Redesigning a nanobody against a HigA antidote protein

The starting design is a 122-residue nanobody that sets its three binding loops, CDR1 to CDR3, against an addiction module antidote protein of the HigA family from Actinomycetes. Computation, not experiment, underlies every structure and every effect on binding described here.

Target sequence: MSTAHGPIHPGEILLEEFLNPHGITQSRFAQRISVPAHRIDEVVHGKRAISPDAALRLARALGTSDRFWMNLQSRYDLEVARSRHRVVIGWVSYDALPR

Starting nanobody: QVQLQESGGGLVQPGGSLRLSCAASGFTVYPLVESWVRQAPGEGREWVSRIAVRSSKTYYADSVKGRFTIARDNVKNTLYLLMDSLKSDDTAVYYCARFVQDLSTTELFDYWGQGTQVTVSS

In silico complex, binder last:
Amino acid sequence: MSTAHGPIHPGEILLEEFLNPHGITQSRFAQRISVPAHRIDEVVHGKRAISPDAALRLARALGTSDRFWMNLQSRYDLEVARSRHRVVIGWVSYDALPR
Amino acid sequence: QVQLQESGGGLVQPGGSLRLSCAASGFTVYPLVESWVRQAPGEGREWVSRIAVRSSKTYYADSVKGRFTIARDNVKNTLYLLMDSLKSDDTAVYYCARFVQDLSTTELFDYWGQGTQVTVSS
């Protein structure tokens, strides 16, 4: 099962909407925000979540709100969890639950 | 005001081809990601393909990889799904979707079209 098959990881947004369109390499970006390059690599490949610390650094460096990154992460985590629960325990889909 | 409208669905024989279009109007913010999602009768929604708007990077579900192509015309603000080598398993209502952020509230939204029916049968 591919990790890209549905839920959009925040690392995809970082890479494809912010870094690649502006020709910013992962290594230069990691240096700019004072984090190890492997951490950025793990984030963009969907292997590492965006922590609150990373969200603050990304917001400052990229001119977004910090909530933008935390909202992306929260949404991703919920979508993954719903997918697992629907398969394993037969829960009703999110769209069918009362609000 | 804000609207996504799919078109191009229809009845086709196995092995046939179709091109779906999704026209967008009324949007005041550029999307982050655009997607095609399908729903077969009695089933949940299944992600098919997406494109990152800024980079044009494309992604496909394994079930359609090599047969479907997603593309975007930035001038017309239109999303396409080119479907080749169609199989009966591809029968579904196909929806386009836009993933955006409202800059004032920081809320993340998906907007959905009304859907277009694709039927693959002999």

Numbering runs sequentially along each chain, without an antibody scheme. The binder's CDR2 faces an acidic target helix bearing Glu12, Glu16 and Glu17, while CDR3 lies along another bearing Phe68, Asn71, Leu72 and Arg75. CDR1 touches target Ile8 and Phe68, and framework Trp47 rests on the target's N-terminal loop.

Binder Ala52 sits against target Glu16. Does changing alanine 52 to arginine leave predicted binding better or worse? Far worse, so the starting design remains the running best. No reliable pose emerges. A positive charge looks suited to this acidic helix, but arginine may simply be too large for the space.

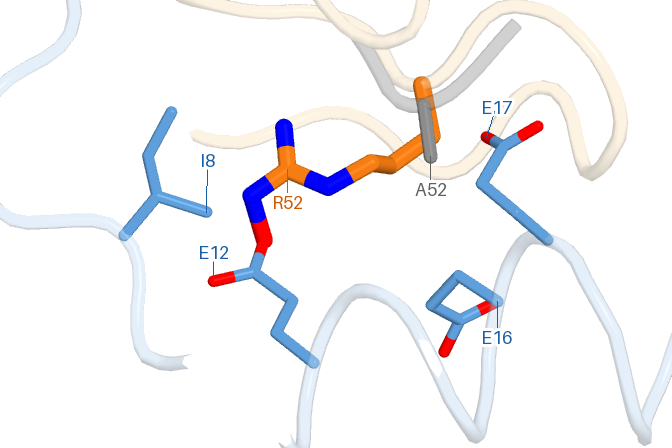
Alanine 52 to arginine, with the old side chain in gray, the new in orange, and target Ile8, Glu12, Glu16 and Glu17 in blue. In every panel, a dashed line is a polar contact in that particular model; only those that persist from model to model count as bonds in the text.

Binder Ser55 hydrogen-bonds to the backbone and side chain of target Glu16, and binder Asp110 forms a salt bridge with target Arg75. Do serine 55 to histidine and aspartate 110 to glutamate together disrupt association? Yes, modelled association is severely disrupted, and both are dropped. With no trustworthy pose to inspect, either larger side chain could be responsible.

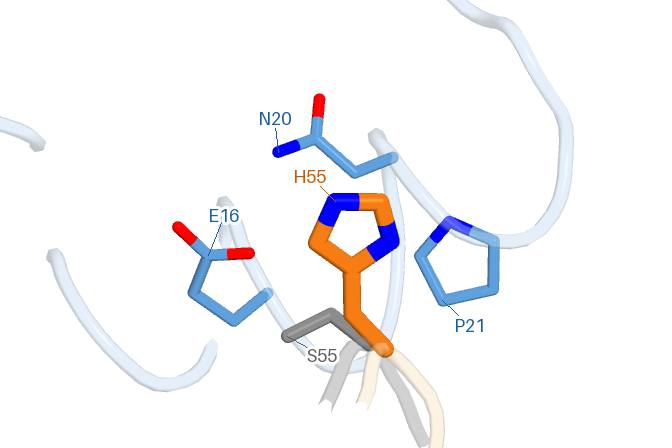
Serine 55 to histidine, near target Glu16, Asn20 and Pro21.

Binder Tyr59 leans on target Glu12. Will the target be bound less tightly after changing tyrosine 59 to arginine? No, about equally tightly in the prediction, so tyrosine stays. Arginine keeps the contact and adds a salt bridge to Glu12, whose benefit may be offset by the cost of pulling charges out of water.

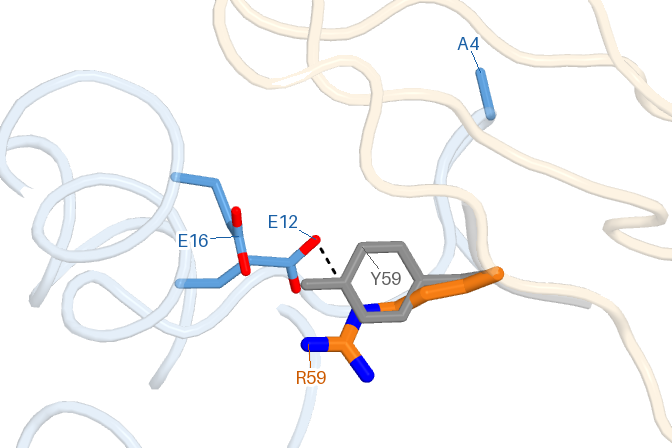
Tyrosine 59 to arginine, with target Ala4, Glu12 and Glu16.

In CDR3, Phe99 lies against target Leu72 and Arg75, and the backbone of Thr106 hydrogen-bonds to target Asn71. Is binding enhanced by phenylalanine 99 to leucine with threonine 106 to glycine? Yes, predicted binding is enhanced, and this candidate becomes the running best. Leu99 touches target His5 instead, while Gly106 keeps the backbone bond. Smaller residues may let the loop settle more comfortably, though neither substitution can be credited alone.

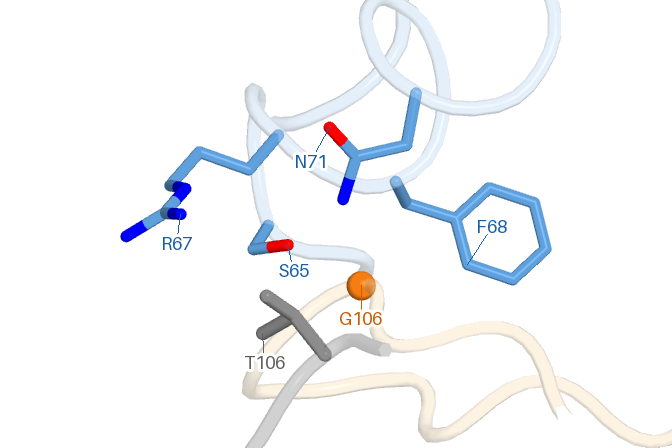
Threonine 106 to glycine, beside target Ser65, Arg67, Phe68 and Asn71.

Binder Gln101 now touches target Phe68 and Leu72 and hydrogen-bonds to the Phe68 backbone. Does changing glutamine 101 to valine leave the nanobody holding the target better or worse than the running best? Better, by computation, and valine joins the running best. Only the packing against Phe68 remains, which suggests that a compact hydrophobic group suits this aromatic patch more than a flexible polar one.

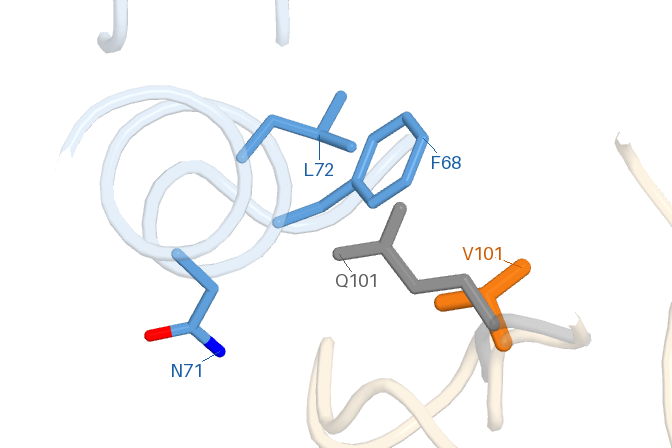
Glutamine 101 to valine, with target Phe68, Asn71 and Leu72.

Binder Arg50 forms a salt bridge with target Glu12, lies on Ile8 and hydrogen-bonds to the His5 backbone, while binder Val53 bonds through its backbone to target Glu17. Do arginine 50 to leucine and valine 53 to histidine disrupt association? Yes, predicted association suffers badly, and neither is kept. His53 preserves the backbone bond, but Leu50 retains only the Ile8 contact, making the loss of arginine's polar interactions the likelier cause.

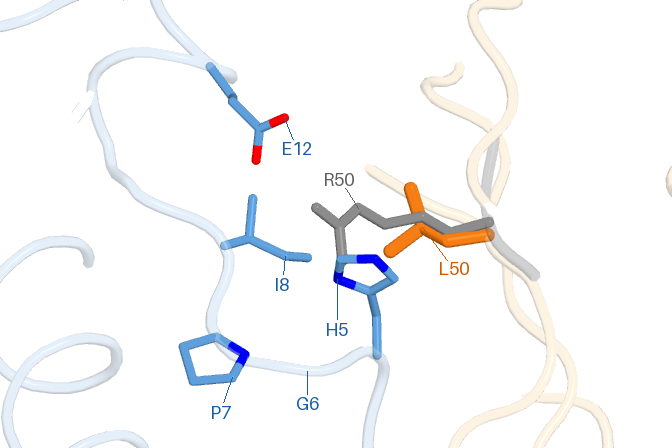
Arginine 50 to leucine, facing target His5, Gly6, Pro7, Ile8 and Glu12.

Binder Arg54 rests on target Glu17 and Pro21, holding Glu17 by a salt bridge and a backbone hydrogen bond. Will the target be bound less tightly after arginine 54 to lysine? Yes, less tightly in the model, so arginine stays. Lysine keeps everything but the salt bridge, perhaps because it lacks arginine's reach and broad charged tip.

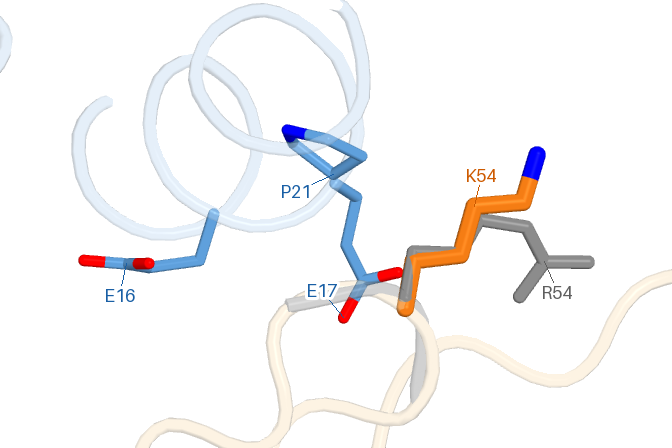
Arginine 54 to lysine, near target Glu16, Glu17 and Pro21.

Binder Gly106 offers just its backbone bond to target Asn71. Is binding enhanced by glycine 106 to asparagine? No, computed binding is diminished, and glycine remains. Asparagine keeps that bond, adds another to target Ser65 and touches Arg67, so the contacts don't explain the loss. The loop may need glycine's backbone freedom.

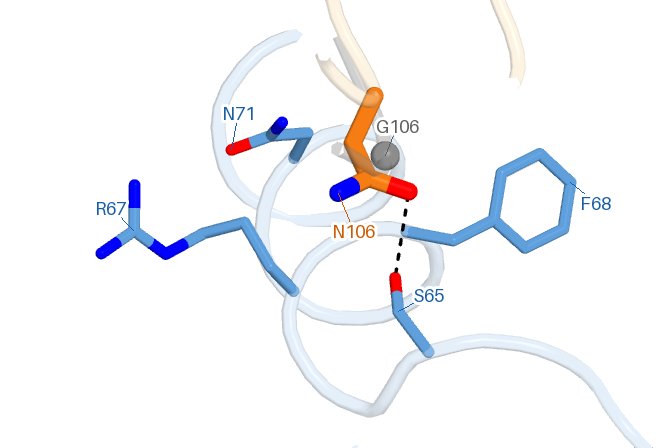
Glycine 106 to asparagine, among target Ser65, Arg67, Phe68 and Asn71.

Binder Val29, in CDR1, has no lasting contact with the target, whereas Arg54 pairs with target Glu17. Is binding better or worse with valine 29 to glycine plus arginine 54 to lysine? Neither; predicted binding is about equal, and the running best stands. Gly29 makes no steady contact and Lys54 again lacks the salt bridge. Since lysine alone does harm, glycine may be compensating indirectly.

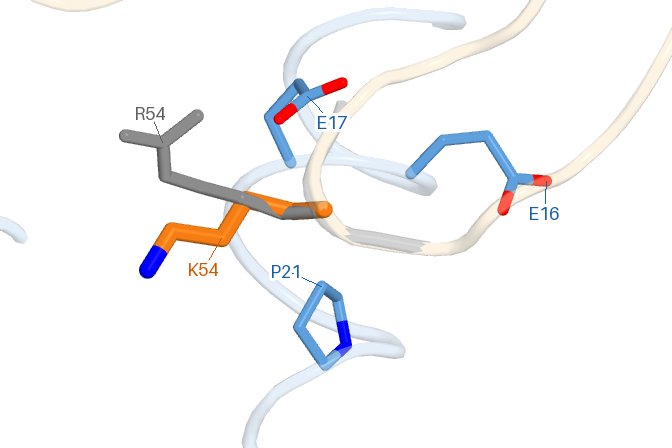
Arginine 54 to lysine in the paired candidate, with target Glu16, Glu17 and Pro21.

Binder Arg50 spans target His5, Ile8 and Glu12, and binder Gly106 bonds to target Asn71. Do arginine 50 to serine and glycine 106 to asparagine disrupt association? Yes, heavily in the model, and both are discarded. Ser50 only grazes target Gly6 and Ile8, and Asn106 trades the Asn71 bond for contact with target Ser65. Binder Lys57 gains salt bridges to target Glu12 and Glu16, apparently too little to make up the losses.

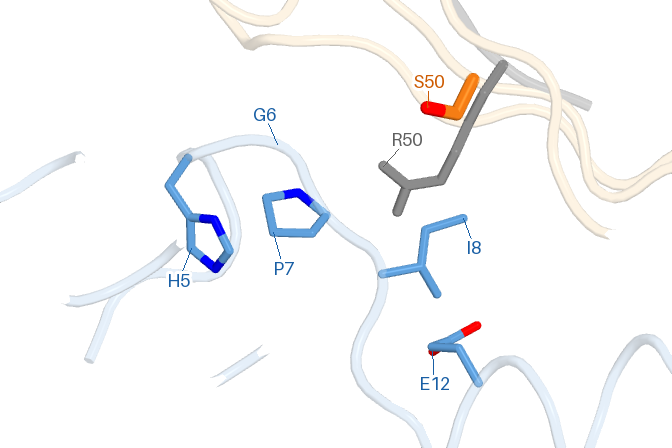
Arginine 50 to serine, with target His5, Gly6, Pro7, Ile8 and Glu12.

In the running best, Ala52 just brushes target Glu16 and Glu17. Will the target be held less tightly after alanine 52 to serine? No, the expected hold is about the same, and the substitution is not adopted. Serine touches those residues just as lightly and seems small enough to fit, while binder Arg50 gains a hydrogen bond to the target's Pro7 backbone.

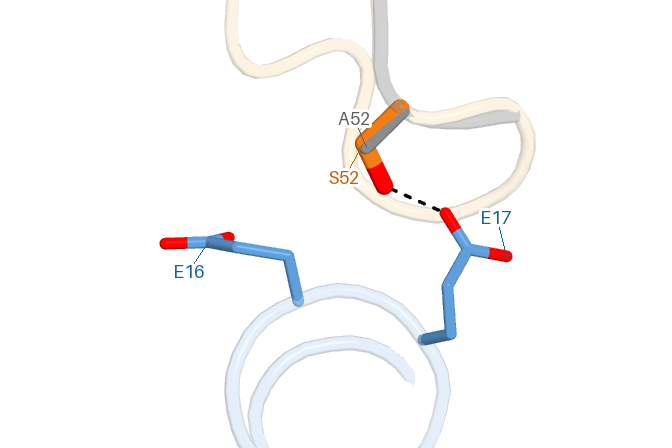
Alanine 52 to serine, beside target Glu16 and Glu17.

Binder Tyr30 has no steady partner on the target, and Ala52 only skims the acidic helix. Is binding enhanced by tyrosine 30 to isoleucine with alanine 52 to serine? No, it is predicted to be essentially unaltered, so the pair is set aside. Neither position gains contacts. Binder Leu103 picks up backbone hydrogen bonds to target Ser65 and packing against Phe68, without evident benefit.

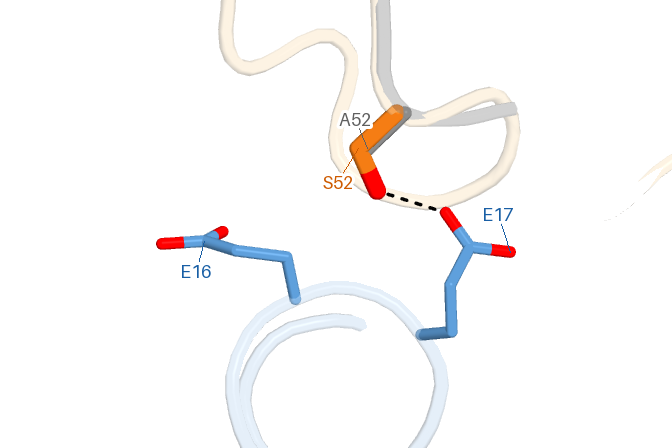
Alanine 52 to serine in the Ile30 candidate, with target Glu16 and Glu17.

In CDR3, Ala97 grazes target Ala4 and His5, and Leu103 grazes target Ser65. Do alanine 97 to threonine and leucine 103 to glutamate leave binding better or worse? Neither; modelled binding looks about equal, and the running best is unchanged. Thr97 has no steady contact, and Glu103 hydrogen-bonds to Ser65 through its backbone, so its new charge probably contributes little.

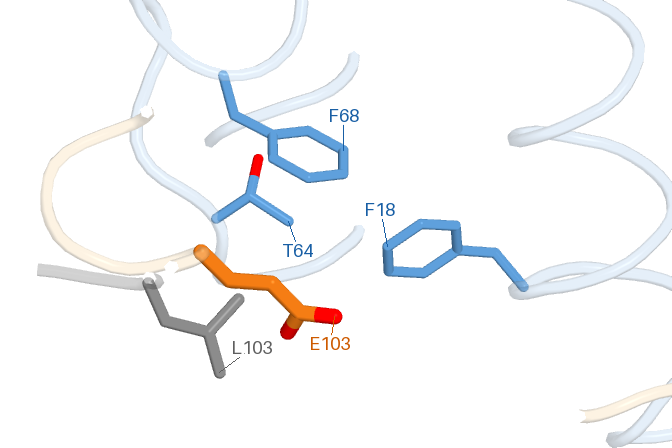
Leucine 103 to glutamate, near target Phe18, Thr64 and Phe68.

Binder Tyr59 still lies against target Glu12. Does tyrosine 59 to tryptophan disrupt association? Yes, computed association weakens, and tyrosine is retained. Tryptophan reaches both Glu12 and Glu16 on the target, but its larger ring may shield these acids from water without offering a polar partner in return.

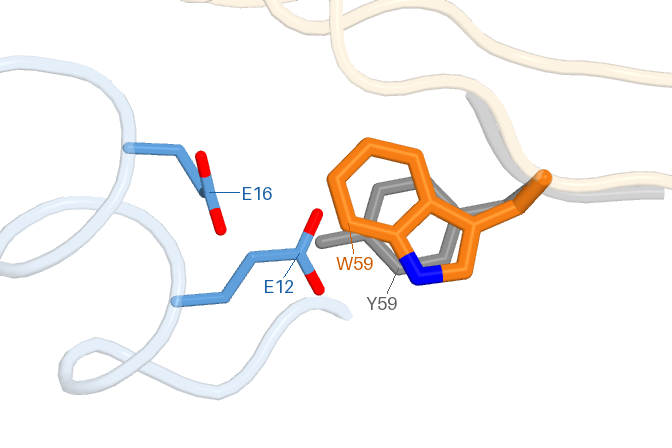
Tyrosine 59 to tryptophan, with target Glu12 and Glu16.

Binder Val29 lacks a stable target contact, and Ala52 lightly meets target Glu16 and Glu17. Will the target be bound less tightly after valine 29 to glycine and alanine 52 to serine? No, more tightly by prediction, and both enter the running best. Gly29 still has no steady contact, and Ser52 merely brushes target Glu12, Glu16 and Glu17. Elsewhere, binder Arg50 bonds to the target's Pro7 backbone, and the backbones of binder Leu103 and Gly106 bond to target Ser65. Serine alone is neutral, so glycine appears to tip the balance, perhaps by letting the loops reseat.

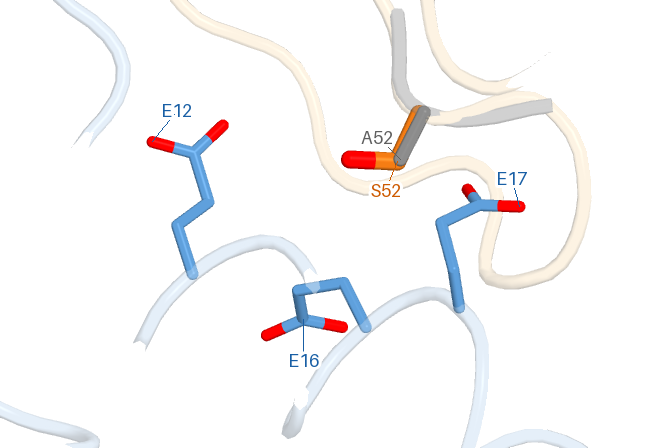
Alanine 52 to serine in the Gly29 candidate, with target Glu12, Glu16 and Glu17.

Binder Arg50 now bonds to the backbones of target His5 and Pro7 as well as pairing with Glu12, while binder Thr105 skims target Ser65 and Arg67. Is binding enhanced by arginine 50 to tryptophan with threonine 105 to aspartate? No, predicted binding is diminished, and neither is carried forward. Asp105 stays peripheral. Trp50 covers target Ile8 and Glu12 without arginine's polar bonds, and binder Val33 and Ser35 lose touch with target His5, which points to position 50 as the probable cause.

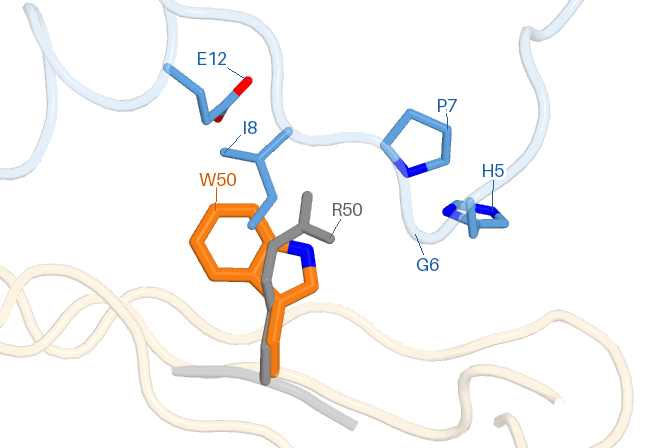
Arginine 50 to tryptophan, against target His5, Gly6, Pro7, Ile8 and Glu12.

Binder Ser52 sits lightly on the acidic helix, and Leu108 nestles against target Phe68, Asn71 and Leu72. Is binding better or worse after serine 52 to glutamine and leucine 108 to threonine? Worse in the model, so the running best holds. Gln52 hydrogen-bonds to target Glu12 and touches Glu16, but Thr108 scarcely reaches target Leu72 and Arg75. Lost hydrophobic packing, crowding at position 52, or both could be responsible.

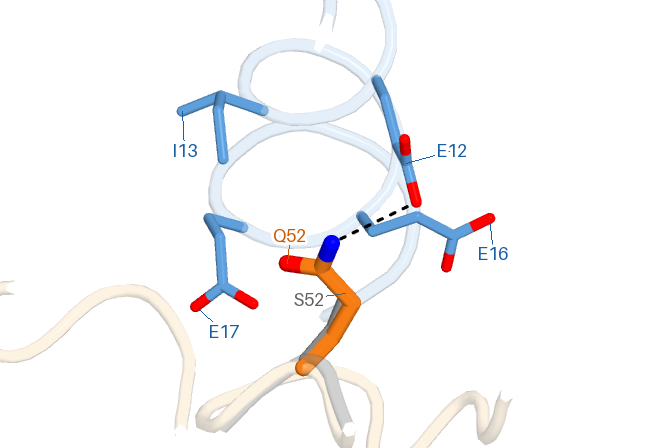
Serine 52 to glutamine, with target Glu12, Ile13, Glu16 and Glu17.

The best design overall carries valine 29 to glycine, alanine 52 to serine, phenylalanine 99 to leucine, glutamine 101 to valine and threonine 106 to glycine. It is predicted to bind far better than the start, with a confidently modelled interface.

Final nanobody: QVQLQESGGGLVQPGGSLRLSCAASGFTGYPLVESWVRQAPGEGREWVSRISVRSSKTYYADSVKGRFTIARDNVKNTLYLLMDSLKSDDTAVYYCARLVVDLSTGELFDYWGQGTQVTVSS

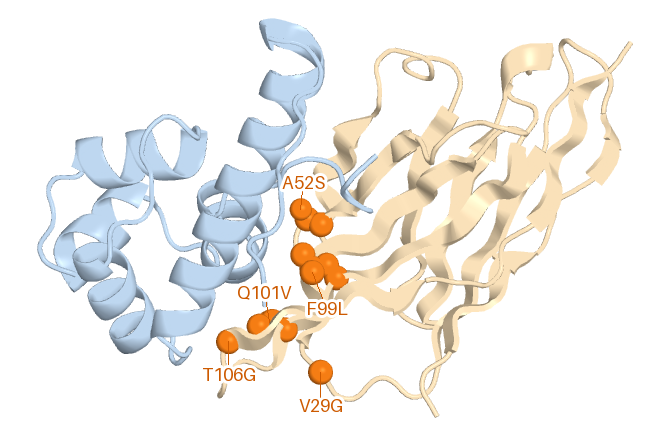
The final complex, with the target in pale blue, the binder in pale orange and the side chains that differ from the start as orange spheres.

Against the target's acidic helix, the predictions favor arginine at binder positions 50 and 54, the first linking target Glu12 to the N-terminal loop and the second pairing with target Glu17. They favor a small residue at 52 and tyrosine or arginine over tryptophan at 59. Binder Ser55 and Asp110 hold target Glu16 and Arg75 and look worth preserving, although they are only tested together.

Around target Phe68 and Leu72, the favored binder has aliphatic side chains at 101 and 108, with Leu99 turned toward target His5. It also has glycine at 106 and, alongside Ser52, at 29, where flexibility may matter more than contact. The predictions argue against bulk at 52, against giving up the polar bonds of Arg50, and against choosing a substitution merely because it adds contacts.